A nanobody against the flagellar secretion chaperone FliS

The starting design was a 115-residue nanobody (VHH) modelled against FliS, a flagellar secretion chaperone from Halanaerobiales. The structures and the effect of every sequence change were predicted by computer, not measured.

Target sequence: MRKKGAYQQYKDVQIKTANQGKLLLMLYQGCIKFLGLAIKCINDKDFEGANNYLQRARKVINELMSSLNMQQGGEIAENLAMLYEYMNHQLIQANIHKDTEKIKFVKKLLLQLLEAWQEIINGSNTEENIDTNLSINI

Starting nanobody: QVQLQESGGGLVQAGGSLRLSCAASGSVSSKAPWTWYRQAPGKQREWVATMFNERIIVYASSVEGRFTLSRDNAKNTVYLQMNSLKPEDTAVYYCNLDQNLREYWGQGTQVTVSS

Predicted complex (target, then binder):
């Protein structure tokens, strides 16, 4: 089994086609929007609204996790699965305790991952040369 | 099952450094995230940094560039190196481990930064 460059490993993980890439970005953006709305709901003491938006965000995270190609994605897929699992647990705890700090943390993680995915997908339009371990300083 | 113990806190002047340690007793998964939180008097607990593994470490904006997480797997211990300390870093610092859908917390260690 040959080793692949980081860019190809990312494409093997979740986005083998242009349509899959667009869907991935839309899922990230939707999840981030739900988390922002959940924070606003908690600040406004609308706990039913917060619960609804957090459940929608978790549904998106579960979809992202289920679409990972663990057989071909290697360490990157394992790292993403670990991050998605942690996000899910943090949002469960955030909903129980109405803890906006946990929601903000998950939102920050998703924003940095979104930026990384956008670079991969935009590179497919001109240059597909993304080289590195993803060291996330979120 | 898991017990966490923080150490390394103390009194330091602004601009100084401290290194906090969090040692775990019991079985710790290499995949379990380690987190530092802090709580100043009268304030809500604040997230500081999380280590998922040595390549994925996330810092709060207020400490990024000044604080560094690391770990020693042989000792089941994580470290928070705190440089360029400011009075607003004064807080009780808590270590947290999230494993098997349970959060484990240490007792906290006091960090006081004087001007």
């Amino acid at each position: 089994m040959r080793k692949k460059g980081a860019y190809q490993q990312y494409k093997d993980v979740q986005i083998k086609t242009a349509n899959q890439g667009k869907l991935l970005l839309m899922l990230y953006q939707g999840c981030i929007k739900f988390l922002g709305l959940a924070i606003k709901c908690i600040n406004d003491k609308d706990f039913e609204g917060a619960n609804n938006y957090l459940q929608r965000a978790r549904k998106v995270i579960n979809e992202l996790m289920s679409s990972l190609n663990m057989q071909q994605g290697g360490e990157i897929a394992e790292n993403l699965a670990m991050l998605y699992e942690y996000m899910n647990h943090q949002l469960i705890q955030a909903n129980i305790h109405k803890d906006t700090e946990k929601i903000k943390f998950v939102k920050k993680l998703l924003l940095q991952l979104l930026e990384a995915w956008q670079e991969i997908i935009n590179g497919s339009n001109t240059e597909e040369n993304i080289d590195t371990n993803l060291s996330i300083n979120i | 099952q898991v017990q966490l113990q923080e150490s390394g806190g103390g009194l330091v002047q602004a601009g100084g450094s401290l290194r906090l340690s969090c040692a775990a007793s019991g079985s710790v998964s290499s995949k379990a995230p380690w987190t530092w939180y802090r709580q100043a008097p009268g304030k809500q607990r604040e997230w500081v940094a999380t280590m998922f593994n040595e390549r994925i470490i996330v810092y709060a904006s207020s400490v990024e560039g000044r604080f560094t997480l690391s770990r020693d797997n042989a000792k089941n211990t994580v470290y928070l190196q705190m440089n360029s300390l400011k009075p607003e870093d004064t807080a009780v610092y808590y270590c947290n481990l999230d494993q098997n859908l349970r959060e484990y917390w240490g007792q906290g260690t006091q960090v006081t930064v004087s001007s």

Residues are numbered sequentially along each chain, not by an antibody scheme. The nanobody lay against a mostly helical face of FliS. Its Pro33, in CDR1, rested on target Tyr86. In CDR2, Phe52 pressed against target Met82, Leu83, Tyr86 and Phe105, while Ile56 and Val58 reached the target's C-terminal tail. In CDR3, Asp98 and Leu101 met target His89. Salt bridges linked the binder's Arg45, Arg55 and Glu103 to target Asp99, Glu75 and Lys102, respectively.

Each variant carried one swap and was compared with the template, meaning the best design up to that point.

1. Pro33Thr sent computed binding sharply up, and the variant became the template. Threonine leaned on target Tyr86 just as proline had, so the differences lay elsewhere. The binder's Lys31 now touched target Met82, and its framework Trp47 gained a backbone hydrogen bond to target Glu101 and packing against Lys104. Hydrogen bonds to target Lys102 and Asn79 were lost, as was the binder's Phe52 contact with target Phe105. Removing proline's backbone constraint may have let the nanobody settle differently.

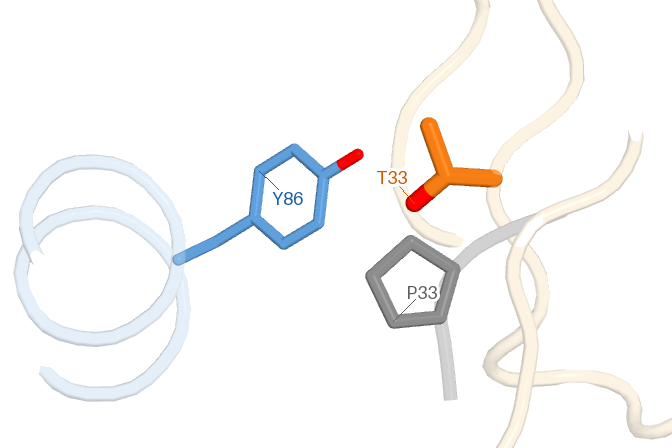
Pro33Thr beside target Tyr86, with the old side chain in gray, the new one in orange and target residues in blue. Here and below, any dashes link polar atoms that lie close in one sampled model; the text counts only contacts that most of the models share.

2. With Val58Asn, computed binding fell steeply. In the template, this CDR2 valine lay against target Phe105, Leu109, Lys108 and Gln112. The variant could not be placed reliably, so its contacts are unknown. A polar amide is plausibly a poor substitute for a compact, branched side chain on such a greasy patch.

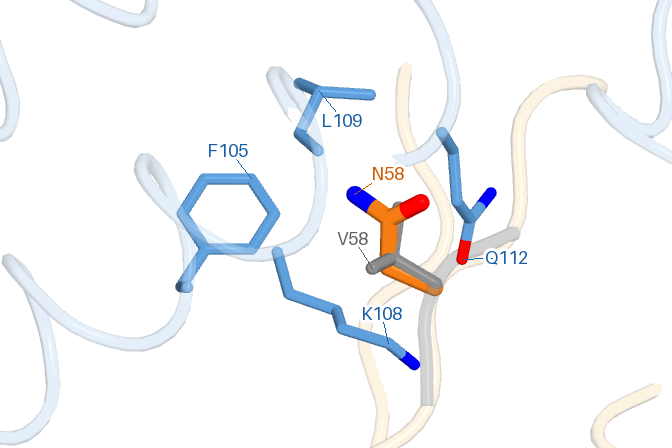
Val58Asn, overlaid on the template's pose, with target Phe105, Lys108, Leu109 and Gln112.

3. Ile56Phe also brought computed binding far down. The CDR2 isoleucine had nestled against target Leu83 and Ile136, and the phenylalanine variant had no dependable pose. Both side chains are hydrophobic, which suggests that the ring's size or flat shape was the difficulty.

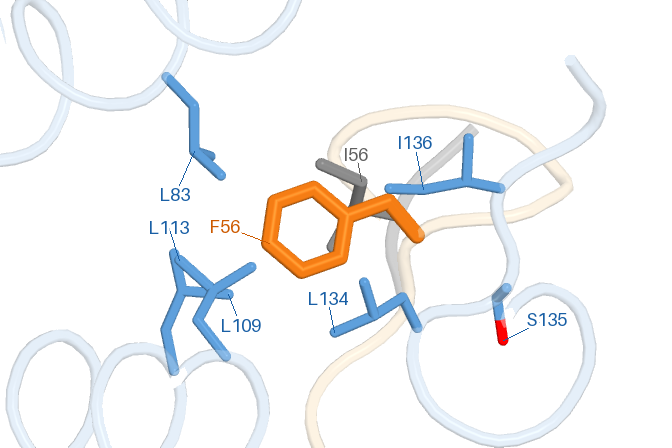
Ile56Phe, overlaid on the template's pose, near target Leu83, Leu109 and Ile136.

4. Computed binding went up with Val58Thr, which was carried into the template. Threonine kept the packing against target Lys108 and Leu109, gave up the contact with Phe105, and formed a hydrogen bond to Gln112. It has nearly valine's shape, with a hydroxyl in place of one methyl. That probably suited a spot where hydrophobic surface meets a polar neighbor, and the contrast with asparagine suggests that polarity alone was not enough.

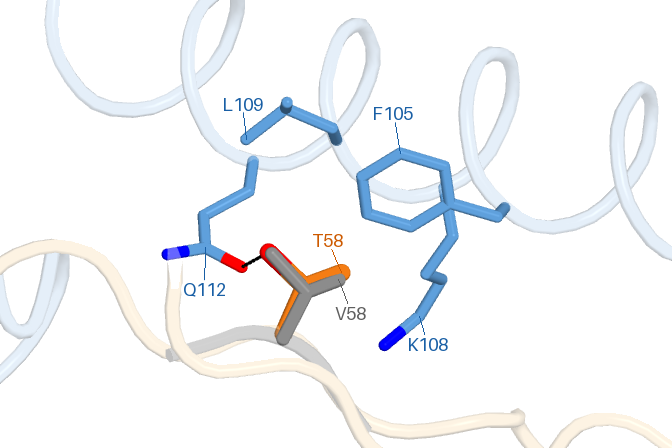
Val58Thr among target Phe105, Lys108, Leu109 and Gln112.

5. Thr58Leu drove computed binding down by a wide margin. No trustworthy pose emerged to compare with threonine's fit against target Lys108, Leu109 and Gln112. Leucine cannot make the side-chain hydrogen bond, but neither could valine, which had been accommodated. Shape is the likelier explanation: valine and threonine branch at the first side-chain carbon, whereas leucine and asparagine are longer and branch farther out.

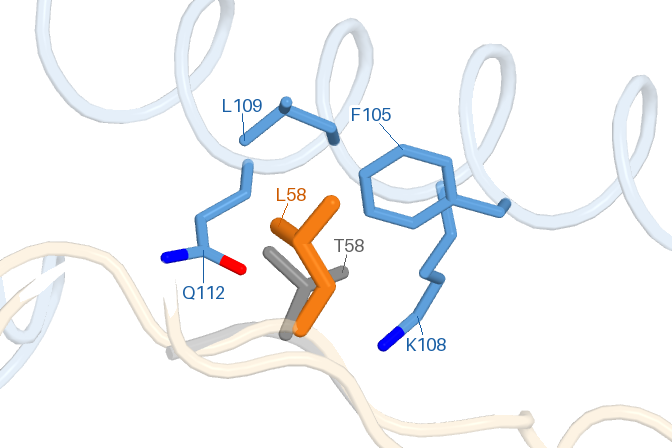
Thr58Leu, overlaid on the template's pose, with target Phe105, Lys108, Leu109 and Gln112.

6. For Ile56Tyr, computed binding dropped a long way. Tyrosine still touched target Ile136, and it both packed against and hydrogen-bonded to target Asn79, but it lost isoleucine's contact with Leu83. The binder's Asp98 also gained a hydrogen bond to target Tyr86. The added polar contacts did not rescue the variant, and together with the phenylalanine result, this suggests that an aromatic ring fits poorly here.

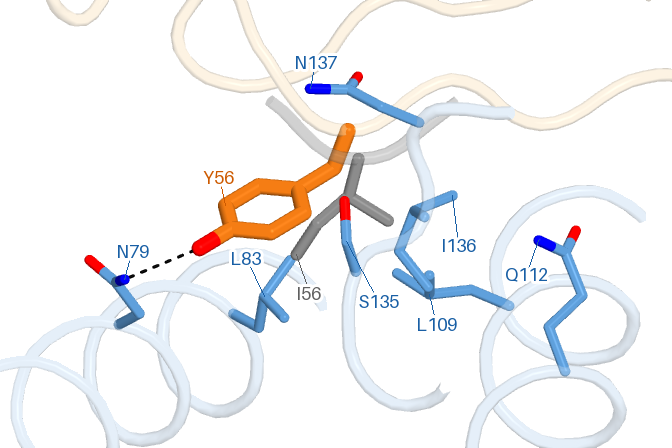
Ile56Tyr with nearby target residues, including Asn79, Leu83 and Ile136.

7. Thr50Asn produced a large fall in computed binding. Threonine, at the start of CDR2, had rested on the ring of target Phe105, whereas asparagine only grazed Tyr86. The salt bridge from the binder's Arg45 to target Asp99 disappeared too. Threonine offers a methyl group to an aromatic neighbor, and an amide probably could not replace that nonpolar contact.

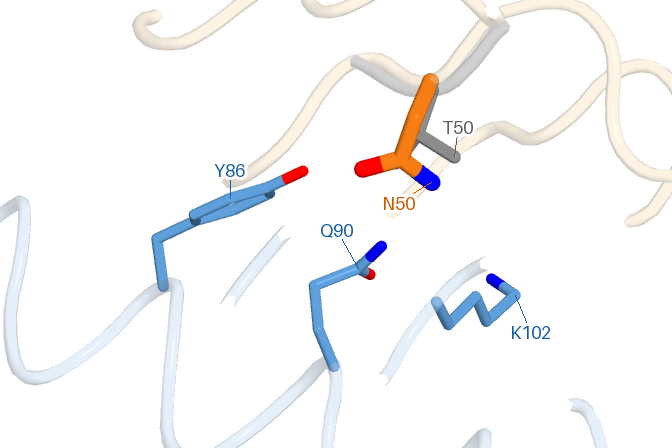
Thr50Asn, with the template overlaid on the variant's pose, near target Tyr86, Gln90 and Lys102.

8. Computed binding went far down with Thr33Arg. The nanobody adopted a different pose, in which arginine formed a salt bridge with target Glu85 and a hydrogen bond with target Asn62, instead of lying on Tyr86 as threonine had. A long, charged side chain may have been unable to settle in the original spot. Its attractive-looking contacts belonged to a less favorable arrangement overall.

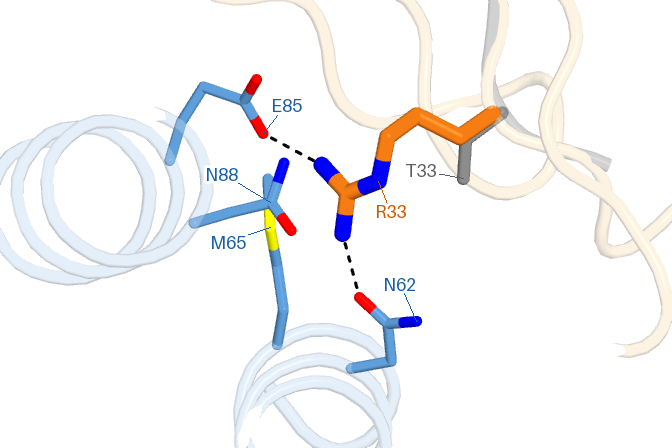
Thr33Arg, with the template overlaid on the variant's pose, near target Asn62, Met65, Glu85 and Asn88.

9. Ile56Arg pulled computed binding down heavily, and the variant's position on the target was uncertain. Arginine would bring a charge and extra length to the place where isoleucine met target Leu83 and Ile136. Along with the aromatic swaps, this points to a preference for a modestly sized aliphatic side chain.

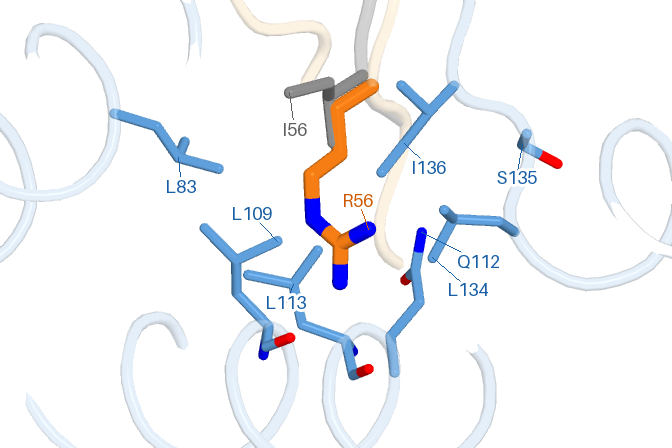
Ile56Arg, overlaid on the template's pose, near target Leu83, Leu109, Gln112 and Ile136.

10. Thr33Phe raised computed binding and joined Thr58 in the template. The ring kept the contact with target Tyr86 and extended to Leu83, covering hydrophobic surface that threonine had not reached. Nearby, the binder's Lys31 gained a salt bridge to target Glu78 and a hydrogen bond to Asn79, while its framework Glu46 came against target Glu101. In exchange, the binder's Phe52 left target Tyr86, and the salt bridges to target Asp99 and Lys102 were lost. The broader packing and the new Lys31 contacts apparently outweighed those losses.

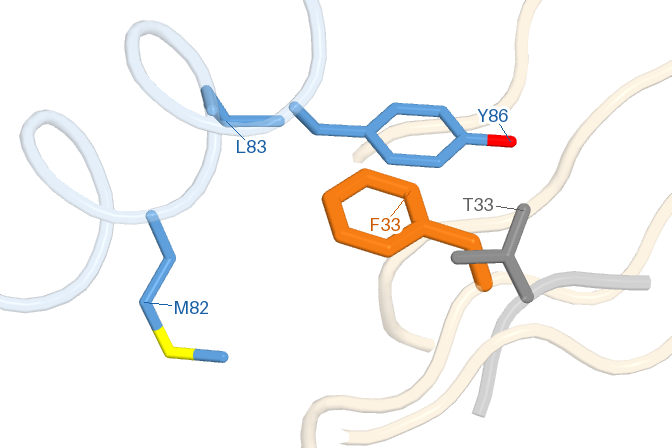
Thr33Phe beside target Met82, Leu83 and Tyr86.

11. After Phe52Leu, computed binding was much lower. Phenylalanine had covered target Asn79, Met82 and Leu83, while leucine sat toward Leu83, Tyr86 and Phe105. The binder's Lys31 lost its hold on target Glu78, Asn79 and Met82, although its Glu103 regained the salt bridge to target Lys102. The larger ring may have been needed to seat this edge of the interface, Lys31 included.

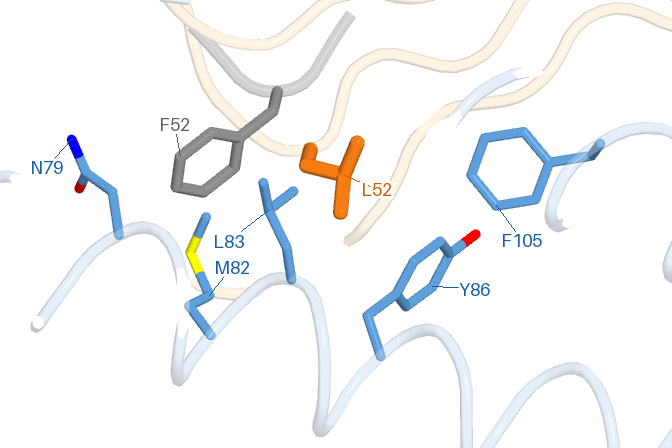
Phe52Leu among target Asn79, Met82, Leu83, Tyr86 and Phe105.

12. Phe33Leu took computed binding steeply down. Phenylalanine had spanned target Leu83 and Tyr86, but the leucine variant found no convincing placement. Hydrophobic character alone seems not to have reproduced the fit of the flat ring.

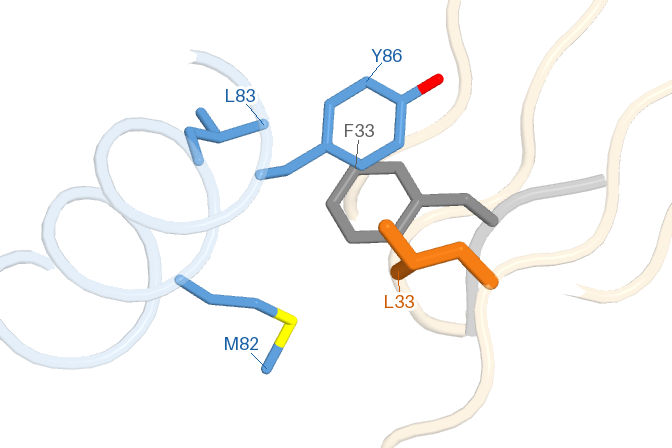
Phe33Leu beside target Met82, Leu83 and Tyr86.

13. A large drop in computed binding followed Thr50Gly. With no side chain, the position kept only a faint contact with target Phe105. The binder's Thr58 also came away from target Leu109, and its Lys31 lost the salt bridge to Glu78. Salt bridges to target Asp99 and Lys102 and a hydrogen bond to Gln90 returned without making up the difference. As with asparagine, weakened packing on Phe105 is a likely cause, though glycine's flexibility may have contributed.

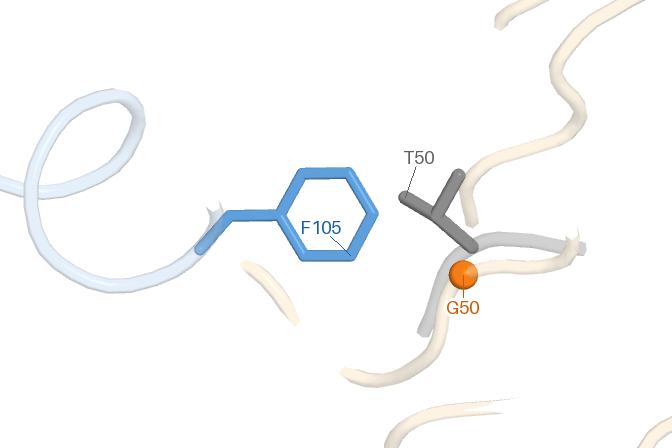
Thr50Gly next to target Phe105.

14. With Phe33Tyr, computed binding went far down. The swap added only a hydroxyl to the ring that had lain on target Leu83 and Tyr86, yet no reliable pose was found. The hydroxyl may have lacked room or a hydrogen-bonding partner, but there are no contacts to confirm either idea.

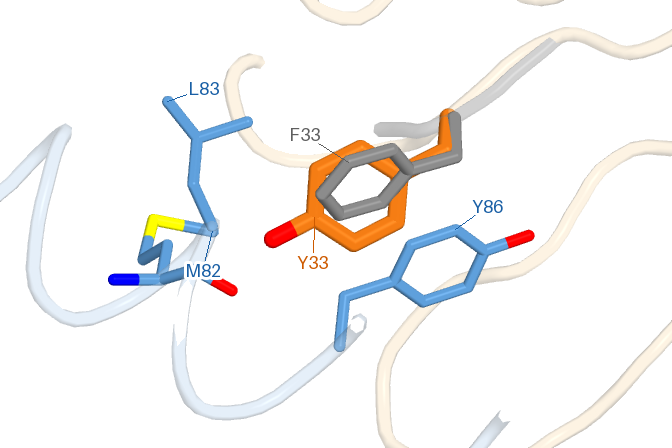
Phe33Tyr, overlaid on the template's pose, with target Met82, Leu83 and Tyr86.

15. Phe33Val lowered computed binding greatly. Valine touched target Tyr86 but no longer reached Leu83, and the nanobody shifted. Its Phe52 picked up target Tyr86, Phe105 and Leu109, while its Lys31 lost Glu78, Asn79 and Met82. The smaller side chain appears to have undone the arrangement that came with phenylalanine.

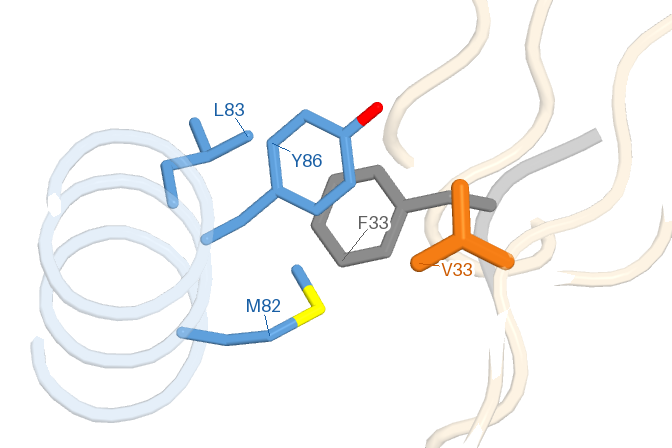
Phe33Val beside target Met82, Leu83 and Tyr86.

16. Leu101Ile left computed binding essentially unchanged, and the template kept its leucine. Both side chains rested on target His89, so this CDR3 contact seemed indifferent to where the side chain branched.

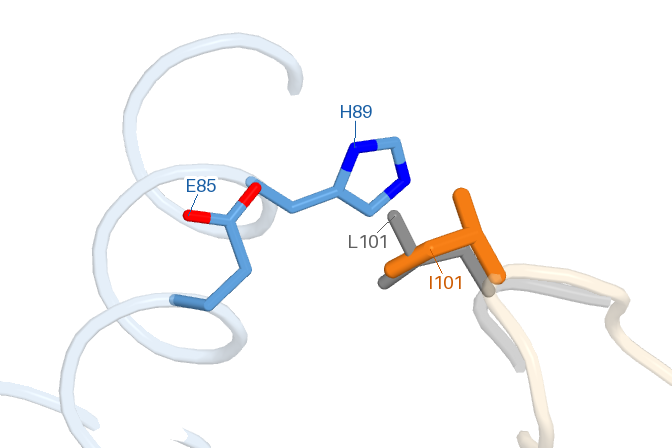
Leu101Ile near target Glu85 and His89.

The best design overall was variant 10, which differed from the start by Pro33Phe+Val58Thr. Its computed binding was far above the starting design's, and its interface was predicted with confidence.

Final nanobody: QVQLQESGGGLVQAGGSLRLSCAASGSVSSKAFWTWYRQAPGKQREWVATMFNERIITYASSVEGRFTLSRDNAKNTVYLQMNSLKPEDTAVYYCNLDQNLREYWGQGTQVTVSS

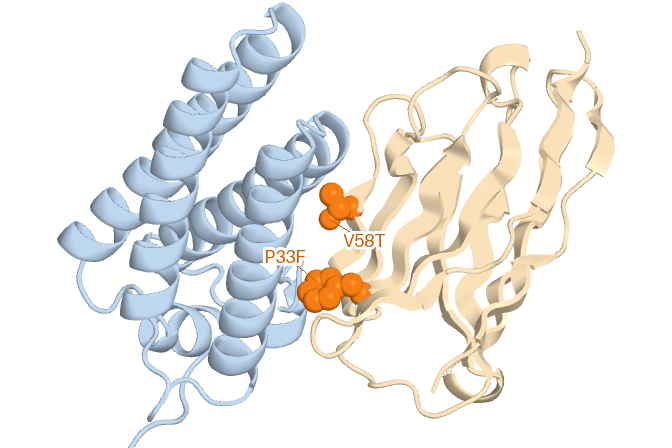
The whole final complex, with the target in pale blue, the binder in pale orange and the side chains that differ from the start as orange spheres.

On this face of FliS, the predictions favor a closely fitted hydrophobic center. They favor phenylalanine at binder position 33, across target Leu83 and Tyr86, and at 52, over target Asn79, Met82 and Leu83. Position 56 did best with isoleucine, between target Leu83 and the C-terminal tail. Threonine was preferred at 50, against target Phe105, and at 58, where it packed on target Lys108 and Leu109 while hydrogen-bonding to Gln112. At 101, either leucine or isoleucine served against target His89.

Other contacts surrounded this center in the final model, though their positions were never varied. The binder's Lys31 paired with target Glu78 and its Glu64 with Lys108, Trp47 lay on target Lys104, Phe105 and Lys108, and the backbone of Ile57 and Tyr59 hydrogen-bonded to target Gln112 and Lys108, respectively.

The predictions argue against aromatic rings or arginine at 56, longer side chains at 58, asparagine or glycine at 50, and leucine at 52. At 33, threonine did far better than proline or arginine, but nothing tried matched phenylalanine, including its close relative tyrosine. Above all, they discourage giving up snug central packing for extra hydrogen bonds or salt bridges, which repeatedly appeared in variants whose computed binding went down.